# Editing a minibinder against a Cytophagales ferritin/DPS protein

The target is a ferritin/DPS domain-containing protein from Cytophagales, and the sequence used here may represent just one domain of it.

Target sequence: MNSEKLIIELNQLLSDFHIYYQNTRGFHWNIKGKRFFELHVKFEELYTEALTSIDEIAERILTIGGTPLHAFDDYLSTSKLRVHKNVSLDTATVTAIHEQLSQLVDQENVVKALAVECGDNETEDMMIALINTQQKTMWMFKSWLGEEVTA

Starting binder, 90 residues long: MREPKRRIRALVEELARKYPGYEVTPILVEFLDHLLIRIYVAEKNRPGGTRYTLLAFKLPAGPEESQIQEVLRRIREAVEGLVAKLRAAQ

Backbone model:
């Protein structure tokens, strides 16, 4: 079983999740404007969910014999997600969340493809669950954005 | 995406033949609007076991010929640069 490639891609996902997690906390803290209350609460829900997923991904890496990345500099150097600084405009935060969820889903599909190749049903099931939740969230944020920008 | 996938696989096969001391293998994941390209490179028969390096690329769906040529160029450059780096460390 070729689990080393799977471990590499899980660590890529773990790193991406950490950048997403911290970006979303920043949005939660810095959000301003008329939509403050709804977005403040929603971003807290998102990063709280992400924290749970981070632990599950790290423990899955350990379970299949890998070592999860666990240092901030490794997360920064490994992740393909952009770090967001000083973002407080509602449309900018929501656009950034949608983009990041799309990137997470892409990586989850890569991990899923390798899990299938390796016969790792548990990792495949984990990715399916993440993809389903995040695609639903992406639809919700796209709906929030799309009516305001397509006119 | 059948044609860009075929050209990527052909390039990867060419690189694997050019560098027989190295494994060069692709995983291609297709979405409606883009293709994700993962190239795994490892030194064969490495003491201490196989260690893969991941090289990642992206190609939009329905790509122009220039976009295909650019991603092929980037793949070649990345693989050859990595092999040169690994050889220098030997």
């Amino acid at each position: 079983m070729n689990s080393e490639k799977l471990i590499i891609e899980l660590n890529q996902l773990l790193s991406d999740f950490h950048i997403y997690y911290q970006n979303t906390r920043g949005f939660h803290w810095n959000i301003k404007g008329k939509r403050f209350f709804e977005l403040h609460v929603k971003f807290e829900e998102l990063y709280t969910e992400a924290l749970t997923s981070i632990d599950e991904i790290a423990e899955r890496i350990l379970t299949i014999g890998g070592t999860p990345l666990h240092a901030f500099d490794d997360y920064l150097s490994t992740s393909k997600l952009r770090v967001h600084k000083n973002v407080s405009l509602d449309t900018a935060t929501v656009t950034a969340i949608h983009e990041q969820l799309s990137q997470l889903v892409d990586q989850e599909n890569v991990v899923k493809a390798l899990a299938v190749e390796c016969g790792d049903n548990e990792t495949e099931d984990m990715m399916i669950a993440l993809i389903n939740t995040q695609q639903k969230t992406m639809w919700m944020f796209k709906s929030w954005l799309g009516e305001e920008v397509t006119a | 995406m059948r044609e860009p996938k075929r050209r990527i696989r052909a390039l990867v096969e060419e690189l694997a033949r050019k560098y027989p001391g190295y494994e060069v293998t692709p995983i291609l994941v297709e979405f409606l609007d883009h293709l994700l390209i993962r190239i795994y490179v490892a030194e064969k028969n490495r003491p201490g076991g196989t260690r893969y390096t991941l090289l990642a690329f992206k190609l939009p769906a329905g790509p122009e010929e220039s976009q295909i040529q650019e991603v092929l160029r980037r793949i070649r450059e990345a693989v050859e640069g990595l092999v040169a780096k690994l050889r220098a460390a030997q």

The site is largely helical. It mixes charged target residues (E4, K5, E9 and D106) with polar ones (Q107 and N109) and hydrophobic ones (including I8, V110 and L114). The minibinder faces it mainly with β-strands.

Each trial makes one edit to the template, meaning the best design so far. All structures and outcomes here are computed predictions, untested by experiment.

## R to Y at position 38

What happens when tyrosine replaces arginine on the binder's second strand? Predicted affinity falls sharply. R38 forms a salt bridge with target E9, hydrogen bonds to Q107 and rests against V110. The tyrosine variant has no reliable modelled pose, perhaps because a rigid, neutral ring cannot reproduce those polar contacts.

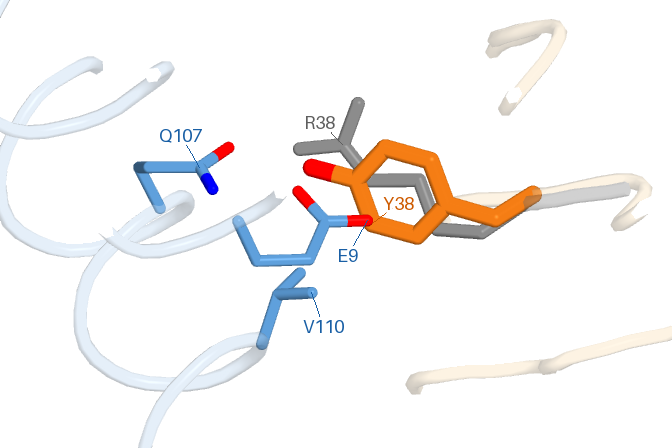
R to Y at position 38, overlaid on the earlier pose, with the old side chain gray, the new one orange and target E9, Q107 and V110 blue. The close-ups each come from a single predicted structure, whose polar contacts are dashed; a bond that most other predictions lack is treated as absent in the text.

## R to K at position 38

Can lysine stand in for the same arginine? This variant is predicted to bind far more weakly, and its placement is uncertain. Lysine keeps the positive charge but lacks arginine's broad guanidinium group, which may be needed to engage target E9 and Q107 together.

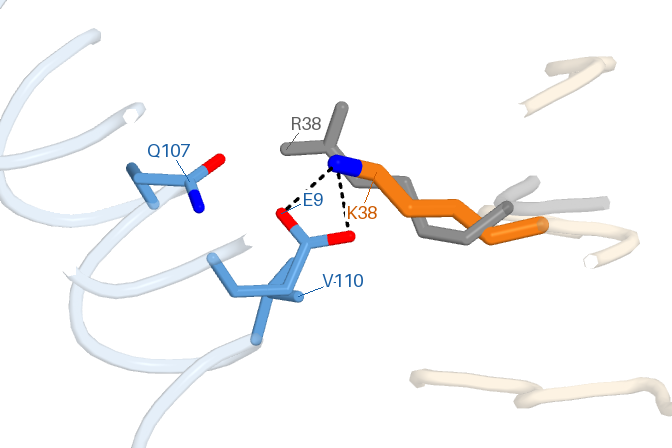
R to K at position 38, with target E9, Q107 and V110.

## Y to H at position 40

How does histidine fare in place of tyrosine, further along that strand? Predicted binding is greatly reduced. Y40 lies against target K5 and E9 and hydrogen bonds to E9. Histidine's shorter reach may be the problem, though no dependable pose is available to confirm it.

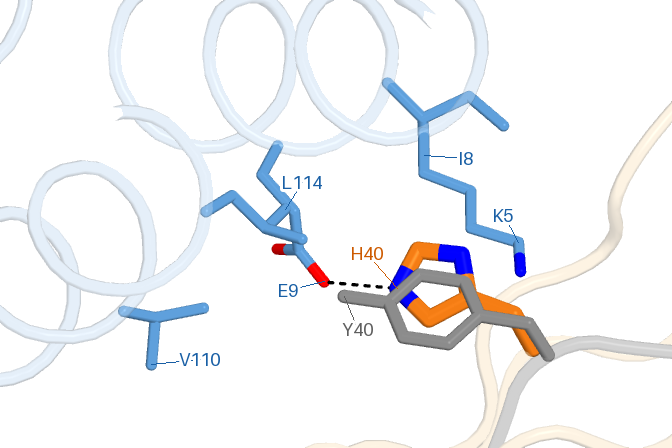
Y to H at position 40, with target K5, I8, E9, V110 and L114.

## Y to E at position 40

What about glutamate here? It is strongly disfavored by the calculation, which settles on no clear binding arrangement. An acid could in principle pair with target K5, but it gives up the ring's packing surface and may repel E9.

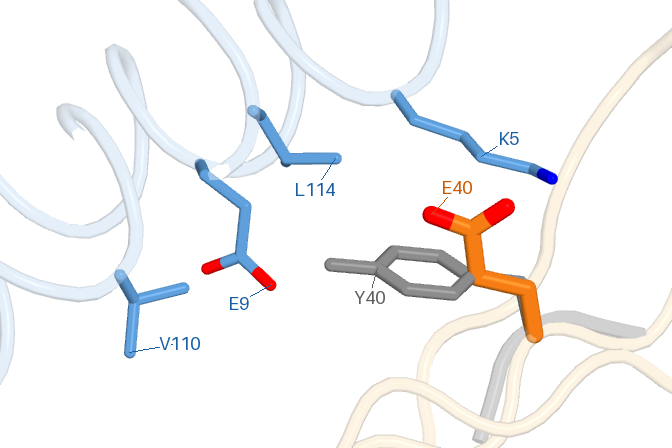
Y to E at position 40, overlaid on the earlier pose, with target K5, E9, V110 and L114.

## R to M at position 38

Does methionine suit the arginine's place? The edit is expected to reduce affinity severely and leaves the pose in doubt. Methionine is long and flexible enough that it might still meet target V110, but it has no charge to offer E9.

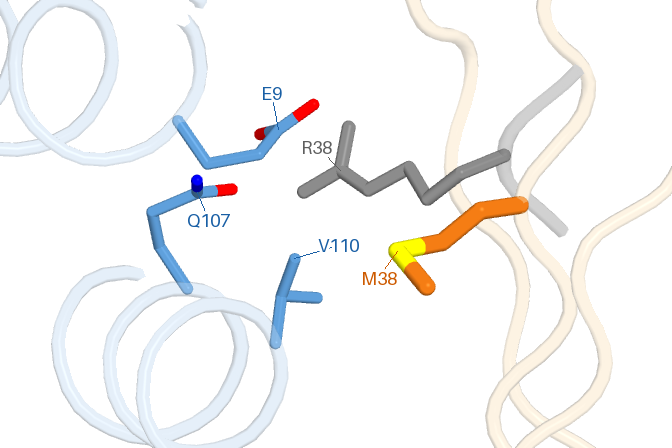
R to M at position 38, with target E9, Q107 and V110.

## R to L at position 38

And leucine at that position? Predicted affinity falls steeply, again without a trustworthy pose. A hydrocarbon side chain cannot replace arginine's bonds to target E9 and Q107, which probably explains the loss. The starting design is still the template.

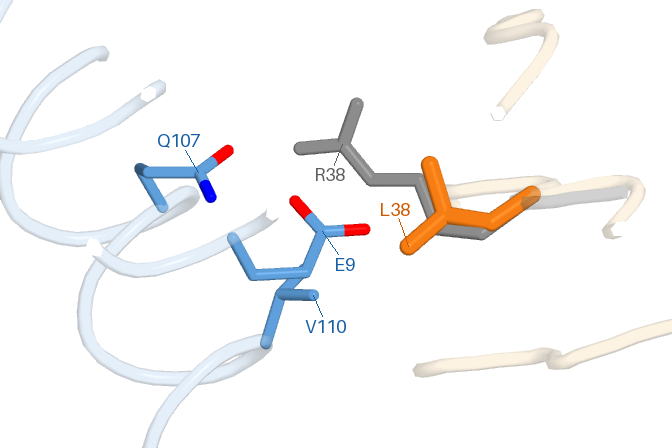
R to L at position 38, overlaid on the earlier pose, with target E9, Q107 and V110.

## I to L at position 27

What comes of exchanging isoleucine for leucine on the first strand? The variant is predicted to bind much more tightly and becomes the template. I27 contacts target L114, whereas L27 nestles against both A113 and L114. The side chains are isomers, so moving the branch away from the backbone seems to give a better fit to this hydrophobic patch.

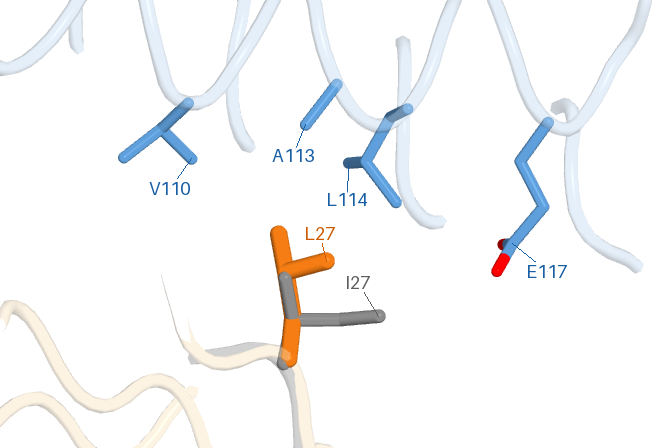
I to L at position 27, with target V110, A113, L114 and E117.

## R to K at position 51

Does it matter if a binder loop carries lysine instead of arginine? Predicted binding is essentially unchanged, and the template keeps R51. Both side chains only graze target E4, so there appears to be little to gain or lose.

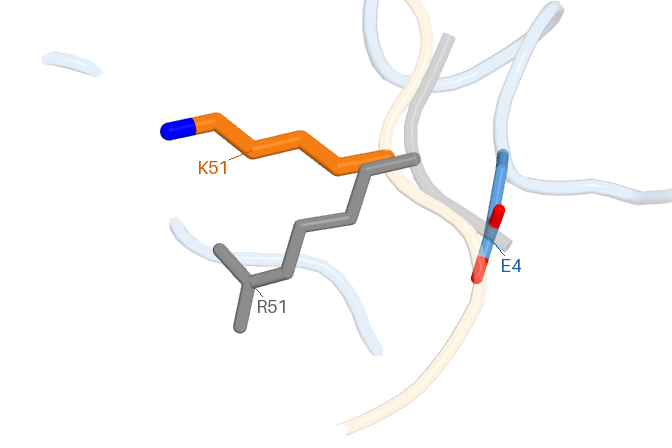
R to K at position 51, with target E4.

## E to D at position 23

What follows from shortening a first-strand glutamate to aspartate? Predicted affinity stays about level, and the edit is not carried forward. E23 forms a salt bridge with target K5, while D23 makes no lasting contact with the target. That bridge apparently adds little, as is common for charge pairs that compete with water.

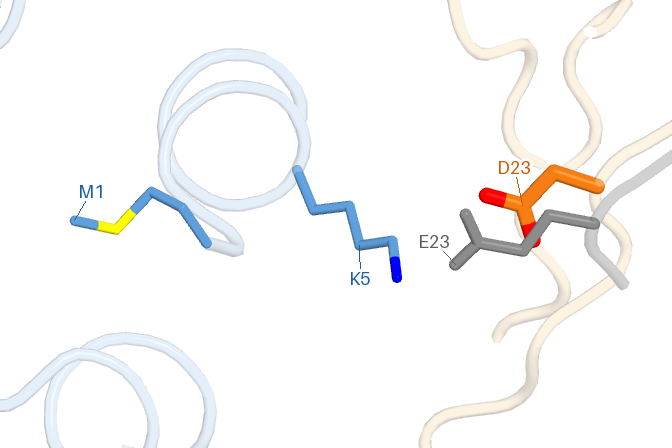
E to D at position 23, with target M1 and K5.

## Y to Q at position 52

How does glutamine compare with this loop tyrosine? The variant is predicted to bind more weakly, so Y52 stays. Both residues lie against target E4 and K5, and Q52 adds a backbone hydrogen bond to E4. Elsewhere, binder E23 loses its salt bridge to K5, and binder T25 trades its hydrogen bond to K5 for simple packing.

Since the same salt bridge seems dispensable in the previous trial, the missing ring or the T25 hydrogen bond is a likelier cause, though this trial cannot separate them.

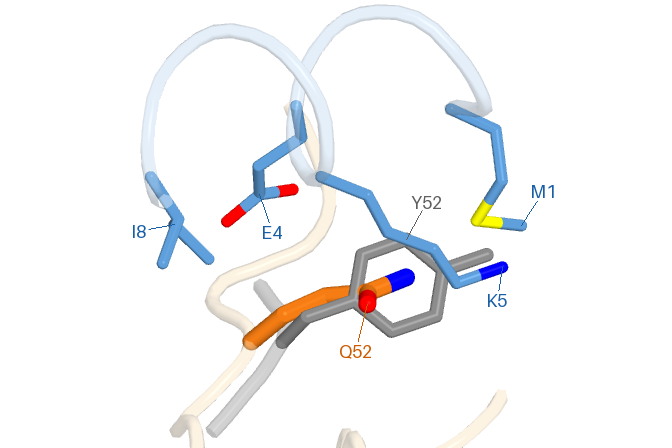
Y to Q at position 52, with target M1, E4, K5 and I8.

## R to V at position 38

With L27 in the template, can valine replace R38? Predicted binding is heavily reduced, no convincing pose emerges, and arginine is retained. Valine generally suits β-strands, but like methionine and leucine it cannot reproduce the polar links to target E9 and Q107.

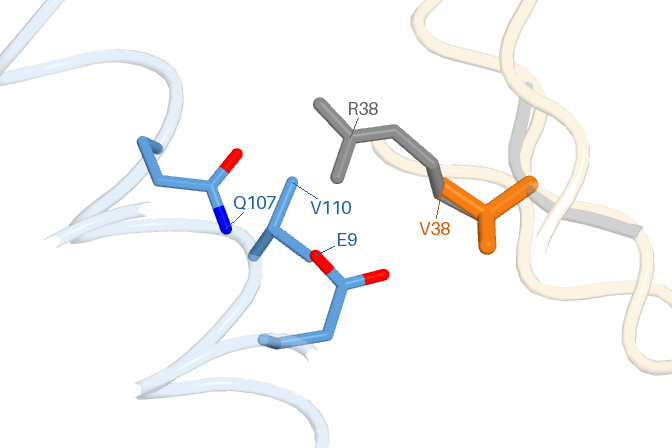
R to V at position 38, overlaid on the earlier pose, with target E9, Q107 and V110.

## F to L at position 31

What does swapping phenylalanine for leucine do on the first strand? The edit is expected to enhance affinity and joins the template. F31 touches target D106 and N109, while L31 keeps only N109. Other binder residues gain packing, however: V29 against target N109, H34 against D106 and L36 against V110. Removing the bulky ring may let these neighbours settle closer.

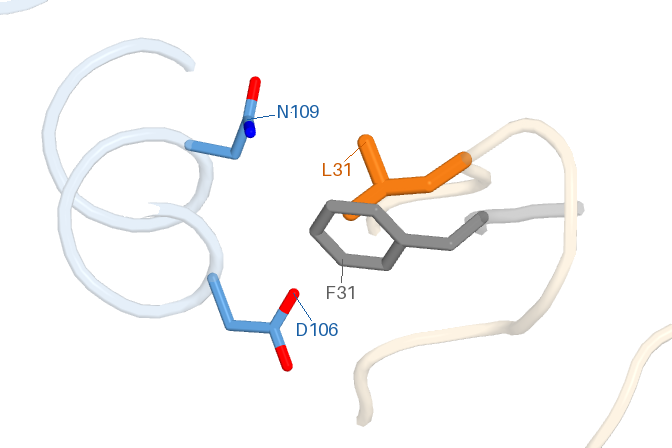
F to L at position 31, with target D106 and N109.

## L to A at position 54

What if a third-strand leucine is trimmed to alanine? Predicted affinity rises, and A54 is carried forward. L54 presses against target I8 and E9, which alanine merely brushes. The contacts alone do not explain the gain. One possibility is less crowding around E9, the partner of binder R38 and Y40.

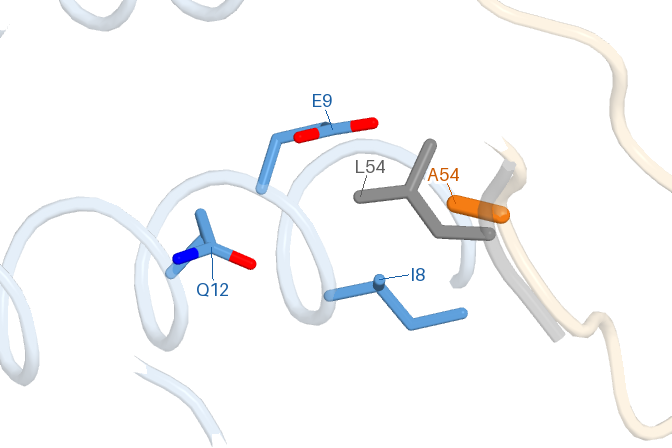
L to A at position 54, with target I8, E9 and Q12.

## Y to T at position 40

Can threonine, which also bears a hydroxyl, take over from Y40? The variant is predicted to bind far more weakly and is set aside. T40 still touches target K5 but loses both the packing and the hydrogen bond with E9. Its hydroxyl probably sits too near the backbone to reach.

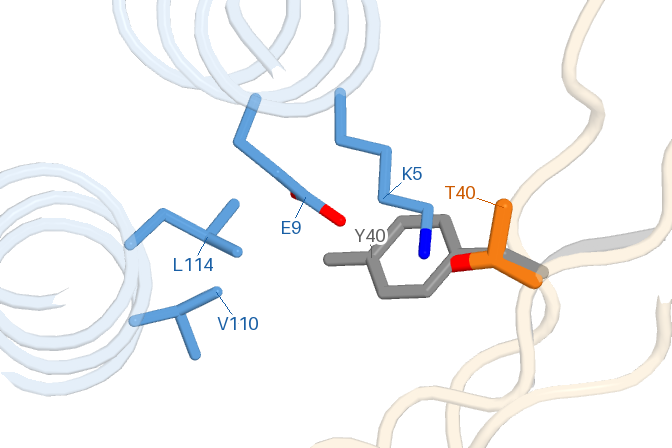
Y to T at position 40, with target K5, E9, V110 and L114.

## T to Y at position 50

What is the effect of enlarging a loop threonine to tyrosine? Predicted binding is about the same, so the template stands. T50 has only marginal contact with target E4, and Y50 finds no consistent partner on the target, suggesting that the added surface goes unused.

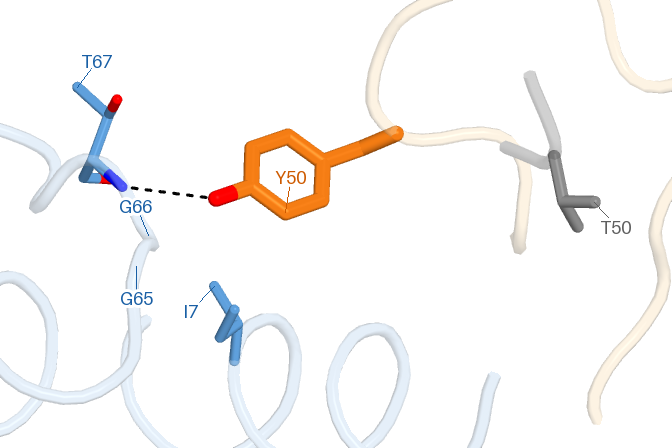
T to Y at position 50, with the old binder overlaid on the new pose and target I7, G65, G66 and T67 drawn.

## What this target wants from a binder

The best design combines I to L at position 27, F to L at position 31 and L to A at position 54. It is predicted to bind much more tightly than the start, and its interface is modelled with confidence.

Final sequence: MREPKRRIRALVEELARKYPGYEVTPLLVELLDHLLIRIYVAEKNRPGGTRYTALAFKLPAGPEESQIQEVLRRIREAVEGLVAKLRAAQ

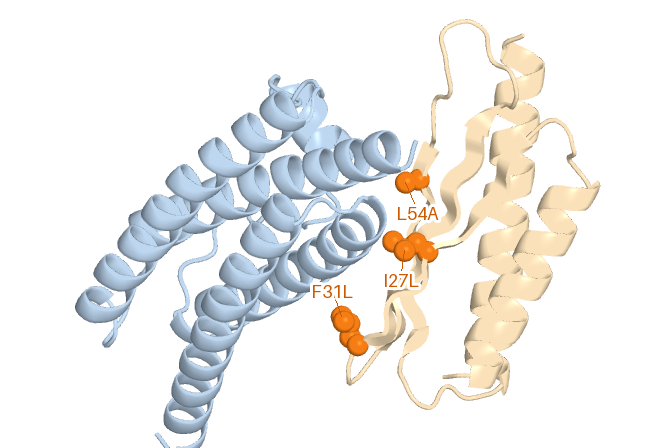
The final complex, with the target pale blue, the binder pale orange and side chains that differ from the start as orange spheres.

The predictions favor arginine at binder position 38 and tyrosine at 40, both engaging target E9. R38 also reaches Q107 and V110, and Y40 lies against K5. Every replacement tried at either position is strongly disfavored, even those that keep the charge, a ring or a hydroxyl.

Around this pair, the calculation appears to reward fit over bulk: leucine at 27 against target A113 and L114, leucine at 31 beside N109, and a small alanine at 54 near I8 and E9. Tyrosine is preferred to glutamine at 52, next to target E4 and K5. In the final model, binder H34, L36 and K58 also contact target D106, although no trial edits them.

The edits at 23, 50 and 51 make little predicted difference. The main thing to avoid, on these predictions, is replacing R38 or Y40 with a side chain that offers only part of their chemistry.